Researcher: The surface this antibody Fv covers is a charged helix and the loop that follows it, together with a neighboring patch of strands. It belongs to an ATP-dependent DNA helicase RecG C-terminal domain-containing protein from Lachnospiraceae.

The target sequence is: MTRNLLPQATIQCAVFKGTDRDVFIDRIEYDGDIVAQLNAAYEYVLRNIHMSSEINGLYRTDVYELPTDCIREMICNAVVHRSYLHPSSVQVAIYDDRVEVTSPGMLFGSLRVEDIREGISIPRNRALVYAFTYMNIMEHWGSGIPRIIRRCKELGLEEPELMEIAGSFRINLFRFQDKTRISKSTGKVRISTDKVMESTDKVRIN

The starting design is: VH: QVQLVQSGAEVKKPGSSVKVSCKASGGTAKDVVVHWVRQAPGQGLEWIGRIYVAFDNTNYNQKFKGRATITADKSTSTAYMELSSLRSEDTAVYYCARYDVDEDYYKQYWGQGTLVTVSS VL: QIQLTQSPSSLSASVGDRVTITCSASSSVELDYWYQQKPGKAPKAWIYYTSNLESGVPSRFSGSGSGTDYTLTISSLQPEDFATYYCQQTKNNLWTFGGGTKVEIK

The two are predicted to dock like this:
């Protein structure tokens, strides 16, 4: 099914060197059908995080360092709740220490971050939520954020970070620390402003 | 169904070390986390630490940091907990508890317990 | 460091009684589990995420609470409910257990 009601609606994906947005290792922008964009962004994250393989007799089991259902839910939530009046795209950024998903627009209505931690949801795009639920892309309306938090606790990952920043809503899912991944500071003072991801590489999926 | 079988009871002298094993049979969960919990006689439950098996990632209760070492051998589906510099207050039943956390992350499995007695 | 305080530490009750066990946290948490443990046996997960019963747990059990105050309730105590009950939380990747509540049948 091709969705072209909002032809500028895209998902921007990037891998950064280290833990800040100074240096891109890779970047791509997905446009076209919204379900195809969701799947492409999800696969983009999976190929840019660590995977462990186990062989048990005749079967091979692939295990990713982050819970893949949480990654899918983070991206799906960003698409469903984005402000389409905002000029920015959904942004998926992969750093050495985390996967970051940013949805343009602040939390809808009177919602606060603590409300969504408890599973309270006021979706900006109700029709899109119903369509995704019908297509089995979303398993449970309004329960995704608490499940992400709980899943991370069970795996021993750090608690995800939820925040509103610069007119957007952001979720950070933290990776296990690697002794060699810590970025080194040069001692320079940096004024913290999130960069808007820009991409000239567009992939139309229809 | 997953079954967890722990190594047998041990009697140790103060100052020595003990290594308890926990072998899983059955089960095919992708994400496996093994926790170690002990219970001194007549006392409550006390968490020692855990290992996320696929990535060899460990976390410990601060009380045991420096004395406890948790490891896993994926090829044998066996987790281990080693406690060094044993003292009489380390006398306890030691349990392993496995979380299968993919689509079935609500599934917990507990070993039968291993009694470790530290006596002079 | 989060501490869980269970109350009472023990109780005796008759079959059919309503039993309430409390678990108080030193700071706001989500209570991840209640466990049931019978003598000589490993603990069993009983209630997860405050109020959800594990598979096979009788409906006479319930859990409730939020913030720092949580309860486990047995609406009509049965002989097989004789056990010690523990609450547990996992905030900041650190497990802590309550001290336990031993339920004895009179």
């Amino acid at each position: 099914m091709t969705r072209n009601l909002l032809p500028q609606a895209t998902i921007q994906c990037a891998v950064f060197k280290g833990t800040d947005r100074d240096v891109f290792i890779d970047r791509i922008e997905y446009d076209g059908d919204i379900v195809a964009q969701l799947n492409a962004a999800y696969e983009y994250v999976l190929r840019n995080i660590h995977m462990s393989s186990e062989i048990n007799g005749l079967y091979r089991t692939d295990v990713y360092e982050l819970p893949t259902d949480c990654i899918r839910e983070m991206i799906c939530n960003a698409v469903v709740h984005r402000s389409y009046l905002h000029p920015s795209s959904v942004q998926v950024a992969i750093y050495d220490d985390r996967v970051e998903v940013t949805s343009p627009g602040m939390l809808f209505g009177s919602l606060r971050v603590e409300d969504i931690r408890e599973g309270i949801s006021i979706p900006r795009n109700r029709a899109l939520v119903y369509a995704f639920t019908y297509m089995n892309i979303m398993e449970h309306w309004g329960s995704g954020i608490p499940r992400i938090i709980r899943r991370c606790k069970e795996l021993g990952l750090e608690e995800p970070e939820l925040m509103e920043i610069a007119g957007s809503f952001r979720i950070n899912l933290f990776r296990f620390q690697d002794k060699t991944r810590i970025s080194k500071s040069t001692g320079k003072v940096r004024i913290s402003t999130d960069k808007v991801m820009e991409s000239t590489d567009k992939v139309r999926i229809n | 169904q997953v079954q967890l079988v722990q190594s047998g009871a041990e009697v140790k002298k103060p100052g020595s070390s003990v290594k308890v094993s926990c072998k899983a049979s059955g089960g095919t969960a992708k994400d496996v986390v093994v926790h170690w919990v002990r219970q001194a006689p007549g006392q409550g439950l006390e968490w020692i630490g855990r290992i996320y098996v696929a990535f060899d990632n460990t976390n410990y209760n601060q009380k045991f940091k420096g004395r406890a070492t948790i490891t896993a051998d994926k090829s044998t589906s066996t987790a281990y907990m080693e406690l060094s510099s044993l003292r009489s207050e380390d006398t306890a039943v030691y349990y392993c508890a496995r979380y299968d956390v993919d689509e079935d992350y609500y599934k917990q499995y507990w070993g039968q317990g291993t009694l470790v007695t530290v006596s002079s | 460091q989060i501490q869980l305080t269970q109350s009472p530490s023990s109780l005796s009750a008759s079959v059919g009684d309503r039993v309430t066990i409390t678990c108080s946290a030193s700071s706001s948490v989500e209570l991840d589990y209640w466990y049931q443990q019978k003598p000589g046996k490993a603990p069993k997960a009983w209630i997860y995420y405050t109020s959800n019963l594990e598979s096979g747990v009788p409906s006479r059990f319930s859990g409730s609470g939020s913030g720092t105050d949580y309860t486990l309730t047995i609406s009509s105590l049965q002989p097989e409910d004789f056990a010690t009950y523990y609450c547990q939380q996992t905030k900041n990747n650190l497990w802590t257990f309550g001290g336990g509540t031993k339920v004895e049948i009179k």

How does the antibody sit on that surface?

Modeller: Every structure and outcome here is computed, and none is measured. I label antibody residues heavy or light and number them sequentially along each chain, without an antibody scheme. On the helix, light Glu30 and light Asp32 form salt bridges with target Arg150 and Lys153, while CDR-H3 lies against target Glu154 and Leu155. Heavy Phe55 rests on the strand patch around target Val63.

Researcher: The first trial is heavy Asp102Glu + light Glu30Tyr + light Tyr33Ser. What happens?

Modeller: Predicted binding is far weaker than for the starting design. Beforehand, the backbone of heavy Asp102 hydrogen-bonds to target Arg151, light Glu30 pairs with target Arg150, and light Tyr33 has no consistent contact. The variant cannot be placed reliably, so its contacts are unknown. Removing the acid beside a basic patch is a plausible cause, but the mutations cannot be separated.

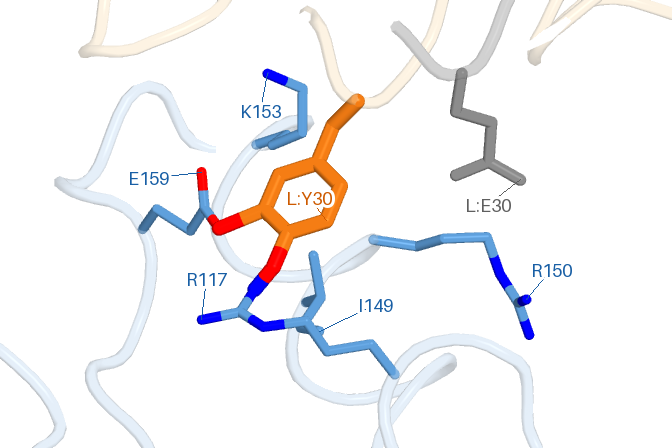
Light Glu30Tyr, with the old side chain in gray, the new one in orange, and target residues including Arg150 and Lys153 in blue. Each close-up shows one of several predicted models, with close polar atoms joined by dashes; the discussion ignores those that don't recur across predictions.

Researcher: What about heavy Tyr106Val, in CDR-H3?

Modeller: Predicted affinity rises sharply, and this becomes the best design so far. The tyrosine has no lasting contact with the target, whereas the valine sits against target Glu154. Heavy Arg50 also gains packing against target Gly156. A compact, branched side chain may fit beside the helix where a large ring cannot, letting the neighboring loops settle.

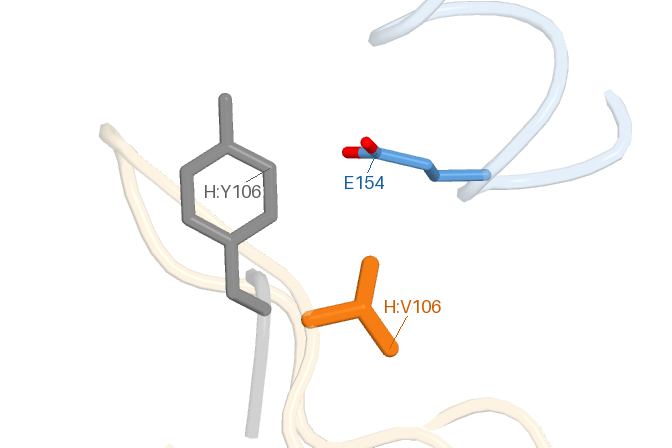
Heavy Tyr106Val beside target Glu154.

Researcher: With that valine carried forward, how does heavy Val33Ile + heavy Phe55Arg + light Glu30Leu fare?

Modeller: It is computed to be highly unfavorable. Before the change, heavy Val33 touches target Leu155, light Glu30 pairs with target Arg150, and heavy Phe55 nestles among target His50, Met51, Ser52, Val63, Tyr64 and Glu65. Afterwards no trustworthy arrangement emerges. Exchanging a well-packed ring for a flexible cation could be costly, as could losing the salt bridge or crowding the leucine.

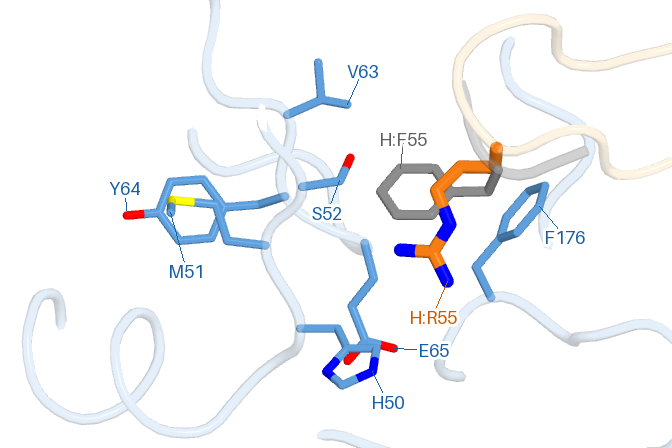
Heavy Phe55Arg among target His50, Ser52, Val63, Tyr64 and Glu65.

Researcher: And heavy Val101Ala?

Modeller: That mutation is expected to reduce affinity. This CDR-H3 valine covers target Glu154 and Leu155 at the end of the helix. Alanine gives up that packing and makes a backbone hydrogen bond to target Arg151. The bond apparently does not repay the lost nonpolar surface, and the valine stays.

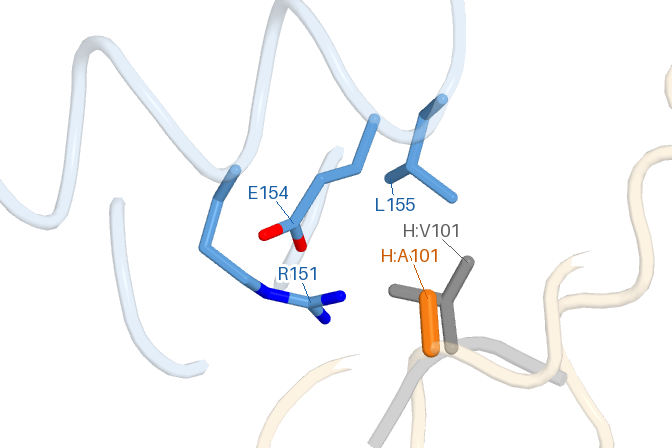
Heavy Val101Ala with target Arg151, Glu154 and Leu155.

Researcher: What does light Asn93Thr do in CDR-L3?

Modeller: It is predicted to be tolerated, with affinity about level. Asparagine lies against target Gly156, and threonine reaches target Leu157 as well. Light Glu30 gains a backbone hydrogen bond to target Lys153, and light Lys91 a salt bridge with target Glu159. The contacts do not explain why these additions bring no benefit. The best design so far is unchanged.

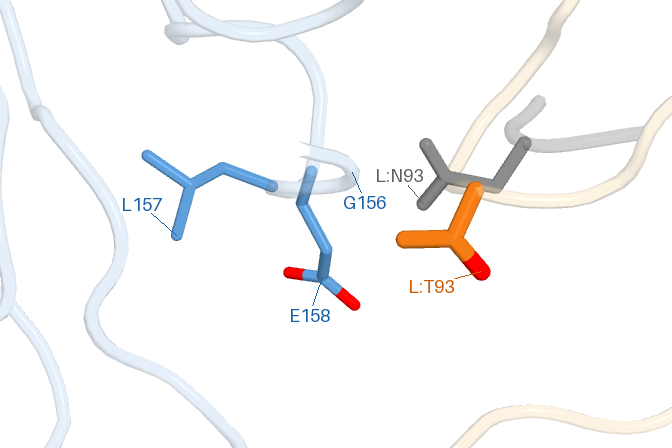
Light Asn93Thr beside target Gly156, Leu157 and Glu158.

Researcher: How about heavy Tyr52Arg + light Lys91Tyr + light Asn93Thr?

Modeller: Predicted binding is stronger, and all three mutations enter the best design so far. In CDR-H2, heavy Tyr52 leans on target Leu155 and Phe176. Arginine keeps the leucine contact, lies along target Glu65, and hydrogen-bonds to the backbone of target Tyr64 and Glu65. Light Tyr91 only grazes target Glu159, replacing a lysine with no regular partner, and light residue 93 stays on target Gly156.

Elsewhere, heavy Asp31 picks up target Val63, heavy Tyr99 takes over from heavy Val101 against target Glu154, and the backbone of light Glu30 bonds to target Lys153. Arginine is well suited to reaching backbone carbonyls, and the threonine alone is neutral, so the arginine is a plausible contributor, though no trial isolates it.

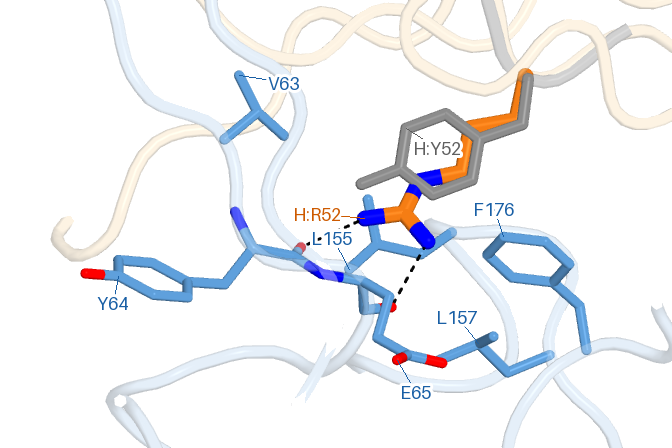
Heavy Tyr52Arg with target Tyr64, Glu65, Leu155 and Phe176.

Researcher: On that background, what is the effect of heavy Tyr99Phe?

Modeller: Predicted affinity is essentially unchanged, and the tyrosine is retained. It rests against target Glu154, which phenylalanine only brushes. The antibody shifts, heavy Val101 regains that glutamate, and light Tyr33 hydrogen-bonds to it, while heavy Glu103 comes near the like-charged target Asp69. These gains and losses may cancel.

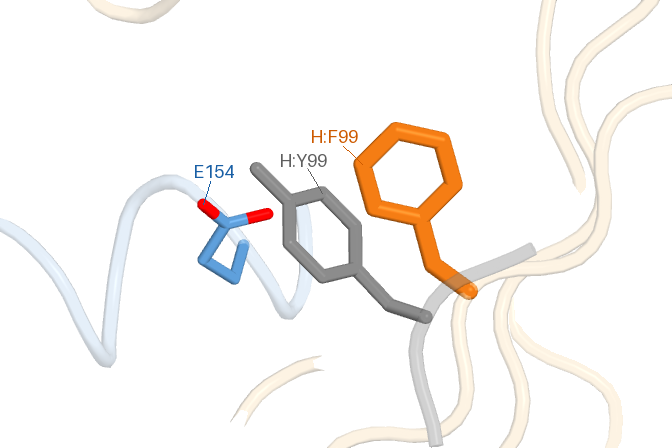
Heavy Tyr99Phe next to target Glu154.

Researcher: What happens with light Glu30Trp, in CDR-L1?

Modeller: Predicted affinity falls steeply. The glutamate's salt bridge with target Arg150 and its backbone hydrogen bond to target Lys153 disappear. Tryptophan instead lies against target Arg117 and Ile149 and hydrogen-bonds to target Glu118, while light Thr90 loses touch with target Lys153. As a lone mutation, it suggests that an acid facing the basic helix is worth more than a bulky ring making contacts elsewhere.

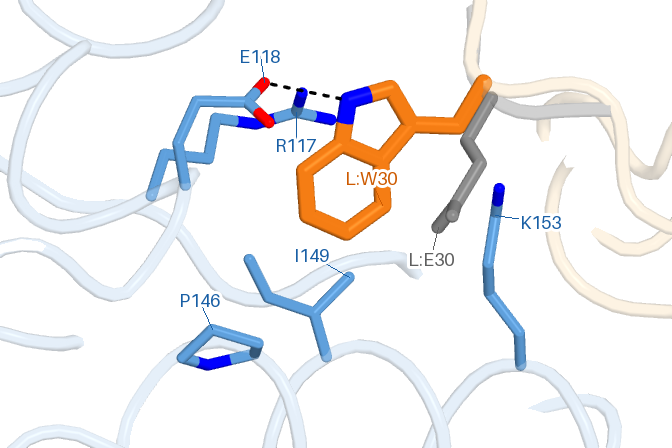
Light Glu30Trp near target Arg117, Glu118, Ile149 and Lys153, with the designs superimposed.

Researcher: And heavy Asp104Gly?

Modeller: The change is computed to be neutral and is not carried forward. This CDR-H3 aspartate has no settled contact with the target, while glycine makes a backbone hydrogen bond to target Asp69. Glycine also makes a loop more flexible, which might offset the new bond.

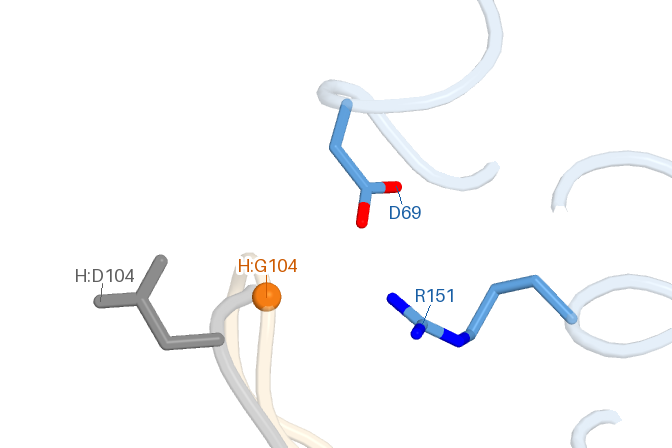
Heavy Asp104Gly with target Asp69 and Arg151.

Researcher: How does heavy Arg52Phe + heavy Asn57Val + light Glu30Trp compare?

Modeller: Predicted binding is weaker. Heavy Phe52 touches target Phe176 but cannot supply the arginine's hydrogen bonds to the target backbone. Heavy Val57 contacts target Phe176, as the asparagine does. Light Trp30 trades the salt bridge for broad packing on target Arg117, Glu118, Pro146, Ile149 and Arg150, with a hydrogen bond to that glutamate.

Among other rearrangements, heavy Asp31 leaves target Val63 and pairs with target Arg151, and light Thr93 leaves target Gly156. The predicted loss is smaller than with the tryptophan alone, so this trial does not show that either heavy mutation is harmful in itself.

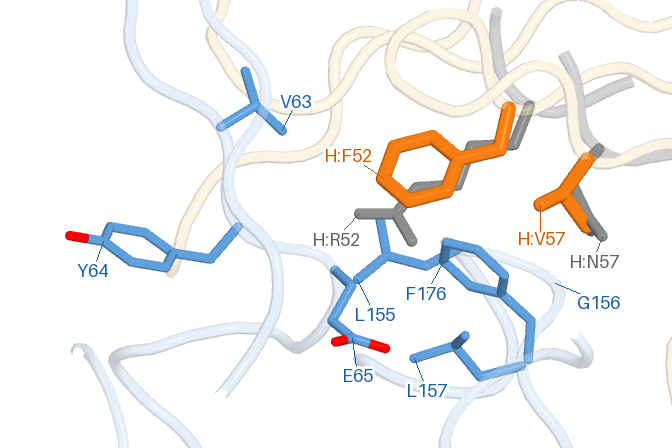
Heavy Arg52Phe + heavy Asn57Val with target Tyr64, Glu65, Leu155 and Phe176.

Researcher: What of heavy Asp31Ile + heavy Phe55Gln + heavy Val101Pro?

Modeller: The combination is predicted to be severely damaging. In the best design so far, heavy Asp31 spans target Val63 and Leu155, heavy Phe55 covers the strand patch, and heavy Val101 meets target Arg151 and Leu155. The variant has no dependable placement. Glutamine lacks the ring's flat, nonpolar face and proline may reshape CDR-H3, so the strand and helix contacts could both suffer.

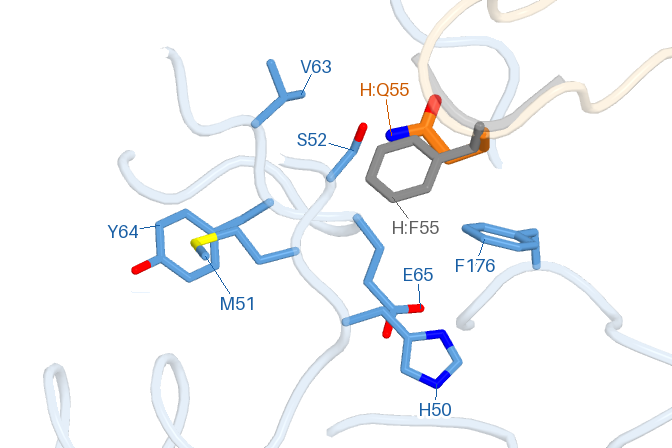
Heavy Phe55Gln among target His50, Val63, Tyr64 and Phe176, with the designs superimposed.

Researcher: What comes of heavy Ala54Ser + heavy Phe55Arg + light Thr90Glu?

Modeller: This set is expected to reduce affinity greatly. Heavy Ala54 normally touches target Val63 and bonds through its backbone to target Ser52, heavy Phe55 packs alongside, and light Thr90 meets target Lys153. None of the replacements keeps a stable contact. The antibody moves, also losing the hydrogen bond from heavy Arg50 to target Gly156. Each trial that replaces heavy Phe55 brings a large predicted loss, which points to the ring, although other mutations always accompany it.

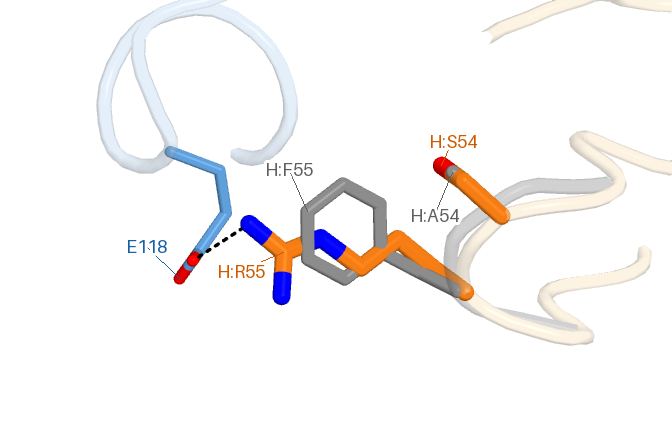
Heavy Phe55Arg + heavy Ala54Ser and target Glu118, with the designs superimposed.

Researcher: And heavy Arg52Ser + heavy Glu103Trp + light Asn92Tyr?

Modeller: There is a large fall in predicted affinity. The original residues all make polar links: heavy Arg52 to the backbone of target Tyr64 and Glu65, heavy Glu103 by a salt bridge to target Arg72, and light Asn92 to the backbone of target Glu159. The variant's position is too uncertain to read contacts from. Serine is probably too short to stand in for arginine, and tryptophan cannot form a salt bridge, but each mutation's share is unknown.

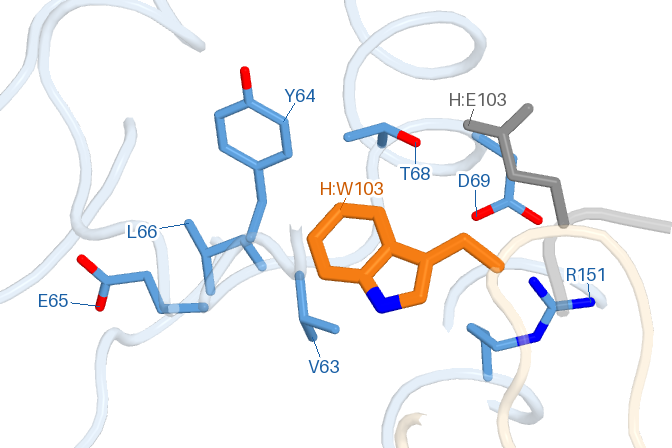
Heavy Glu103Trp near target Thr68, Asp69 and Arg151, with the designs superimposed.

Researcher: What does light Tyr49Arg do in CDR-L2?

Modeller: It is computed to be unfavorable. The tyrosine lies against target Arg150 and hydrogen-bonds to its backbone and to target Glu154. Arginine keeps only the packing. Light Glu30 also loses its links to target Arg150 and Lys153, and heavy Asp31 leaves target Leu155. A positive charge beside the target's arginine probably unsettles this network.

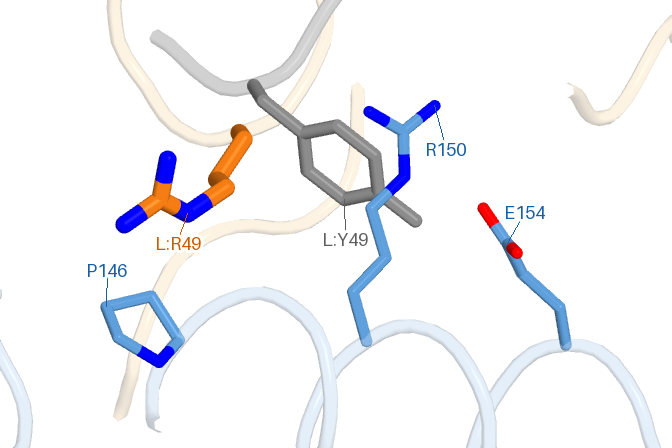
Light Tyr49Arg with target Pro146, Arg150 and Glu154.

Researcher: How does heavy Tyr99Arg fare?

Modeller: Predicted binding is about the same, so the tyrosine stays. Its packing against target Glu154 becomes a salt bridge. Heavy Val101 and light Tyr33 also engage that glutamate, and the valine's backbone bonds to target Arg151. However, heavy Asp31 and heavy Val33 come away from target Leu155, so the gains may be paid for in nonpolar packing.

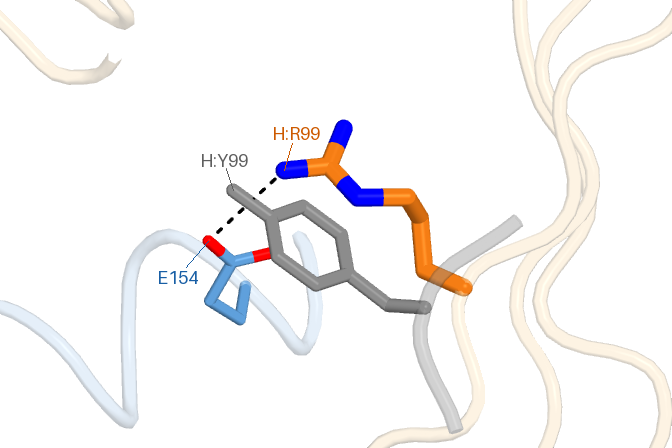
Heavy Tyr99Arg beside target Glu154.

Researcher: Which design is best overall?

Modeller: It is the one carrying heavy Tyr52Arg + heavy Tyr106Val + light Lys91Tyr + light Asn93Thr. Its predicted binding is far stronger than that of the starting design, and its interface is modelled with confidence.

Its sequence is: VH: QVQLVQSGAEVKKPGSSVKVSCKASGGTAKDVVVHWVRQAPGQGLEWIGRIRVAFDNTNYNQKFKGRATITADKSTSTAYMELSSLRSEDTAVYYCARYDVDEDYVKQYWGQGTLVTVSS VL: QIQLTQSPSSLSASVGDRVTITCSASSSVELDYWYQQKPGKAPKAWIYYTSNLESGVPSRFSGSGSGTDYTLTISSLQPEDFATYYCQQTYNTLWTFGGGTKVEIK

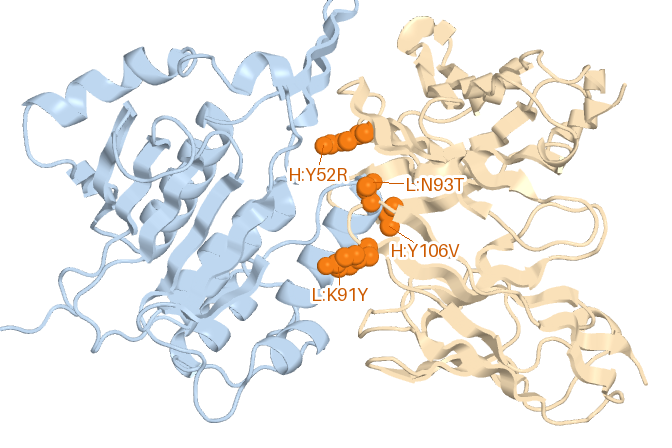
The whole final complex, with the target in pale blue, the antibody in pale orange, and side chains that differ from the start as orange spheres.

Researcher: What does this target want from a binder?

Modeller: Along the helix, the predictions favor acids at light 30 and light 32 facing target Arg150 and Lys153, though light 32 is never varied, and a hydrogen-bonding tyrosine at light 49. Around target Glu154 and Leu155 they favor compact nonpolar side chains: valine over tyrosine at heavy 106, and valine over alanine at heavy 101. On the strand patch they favor phenylalanine at heavy 55 and an arginine at heavy 52 that reaches the target backbone, both inferred from combined mutations. Heavy 99, heavy 104 and light 93 tolerate the substitutions tried.

The predictions argue against a bulky ring at light 30, a positive charge at light 49 and, less directly, polar or charged replacements at heavy 55. Extra contacts alone need not raise predicted affinity, especially when they displace existing charge pairs or packing.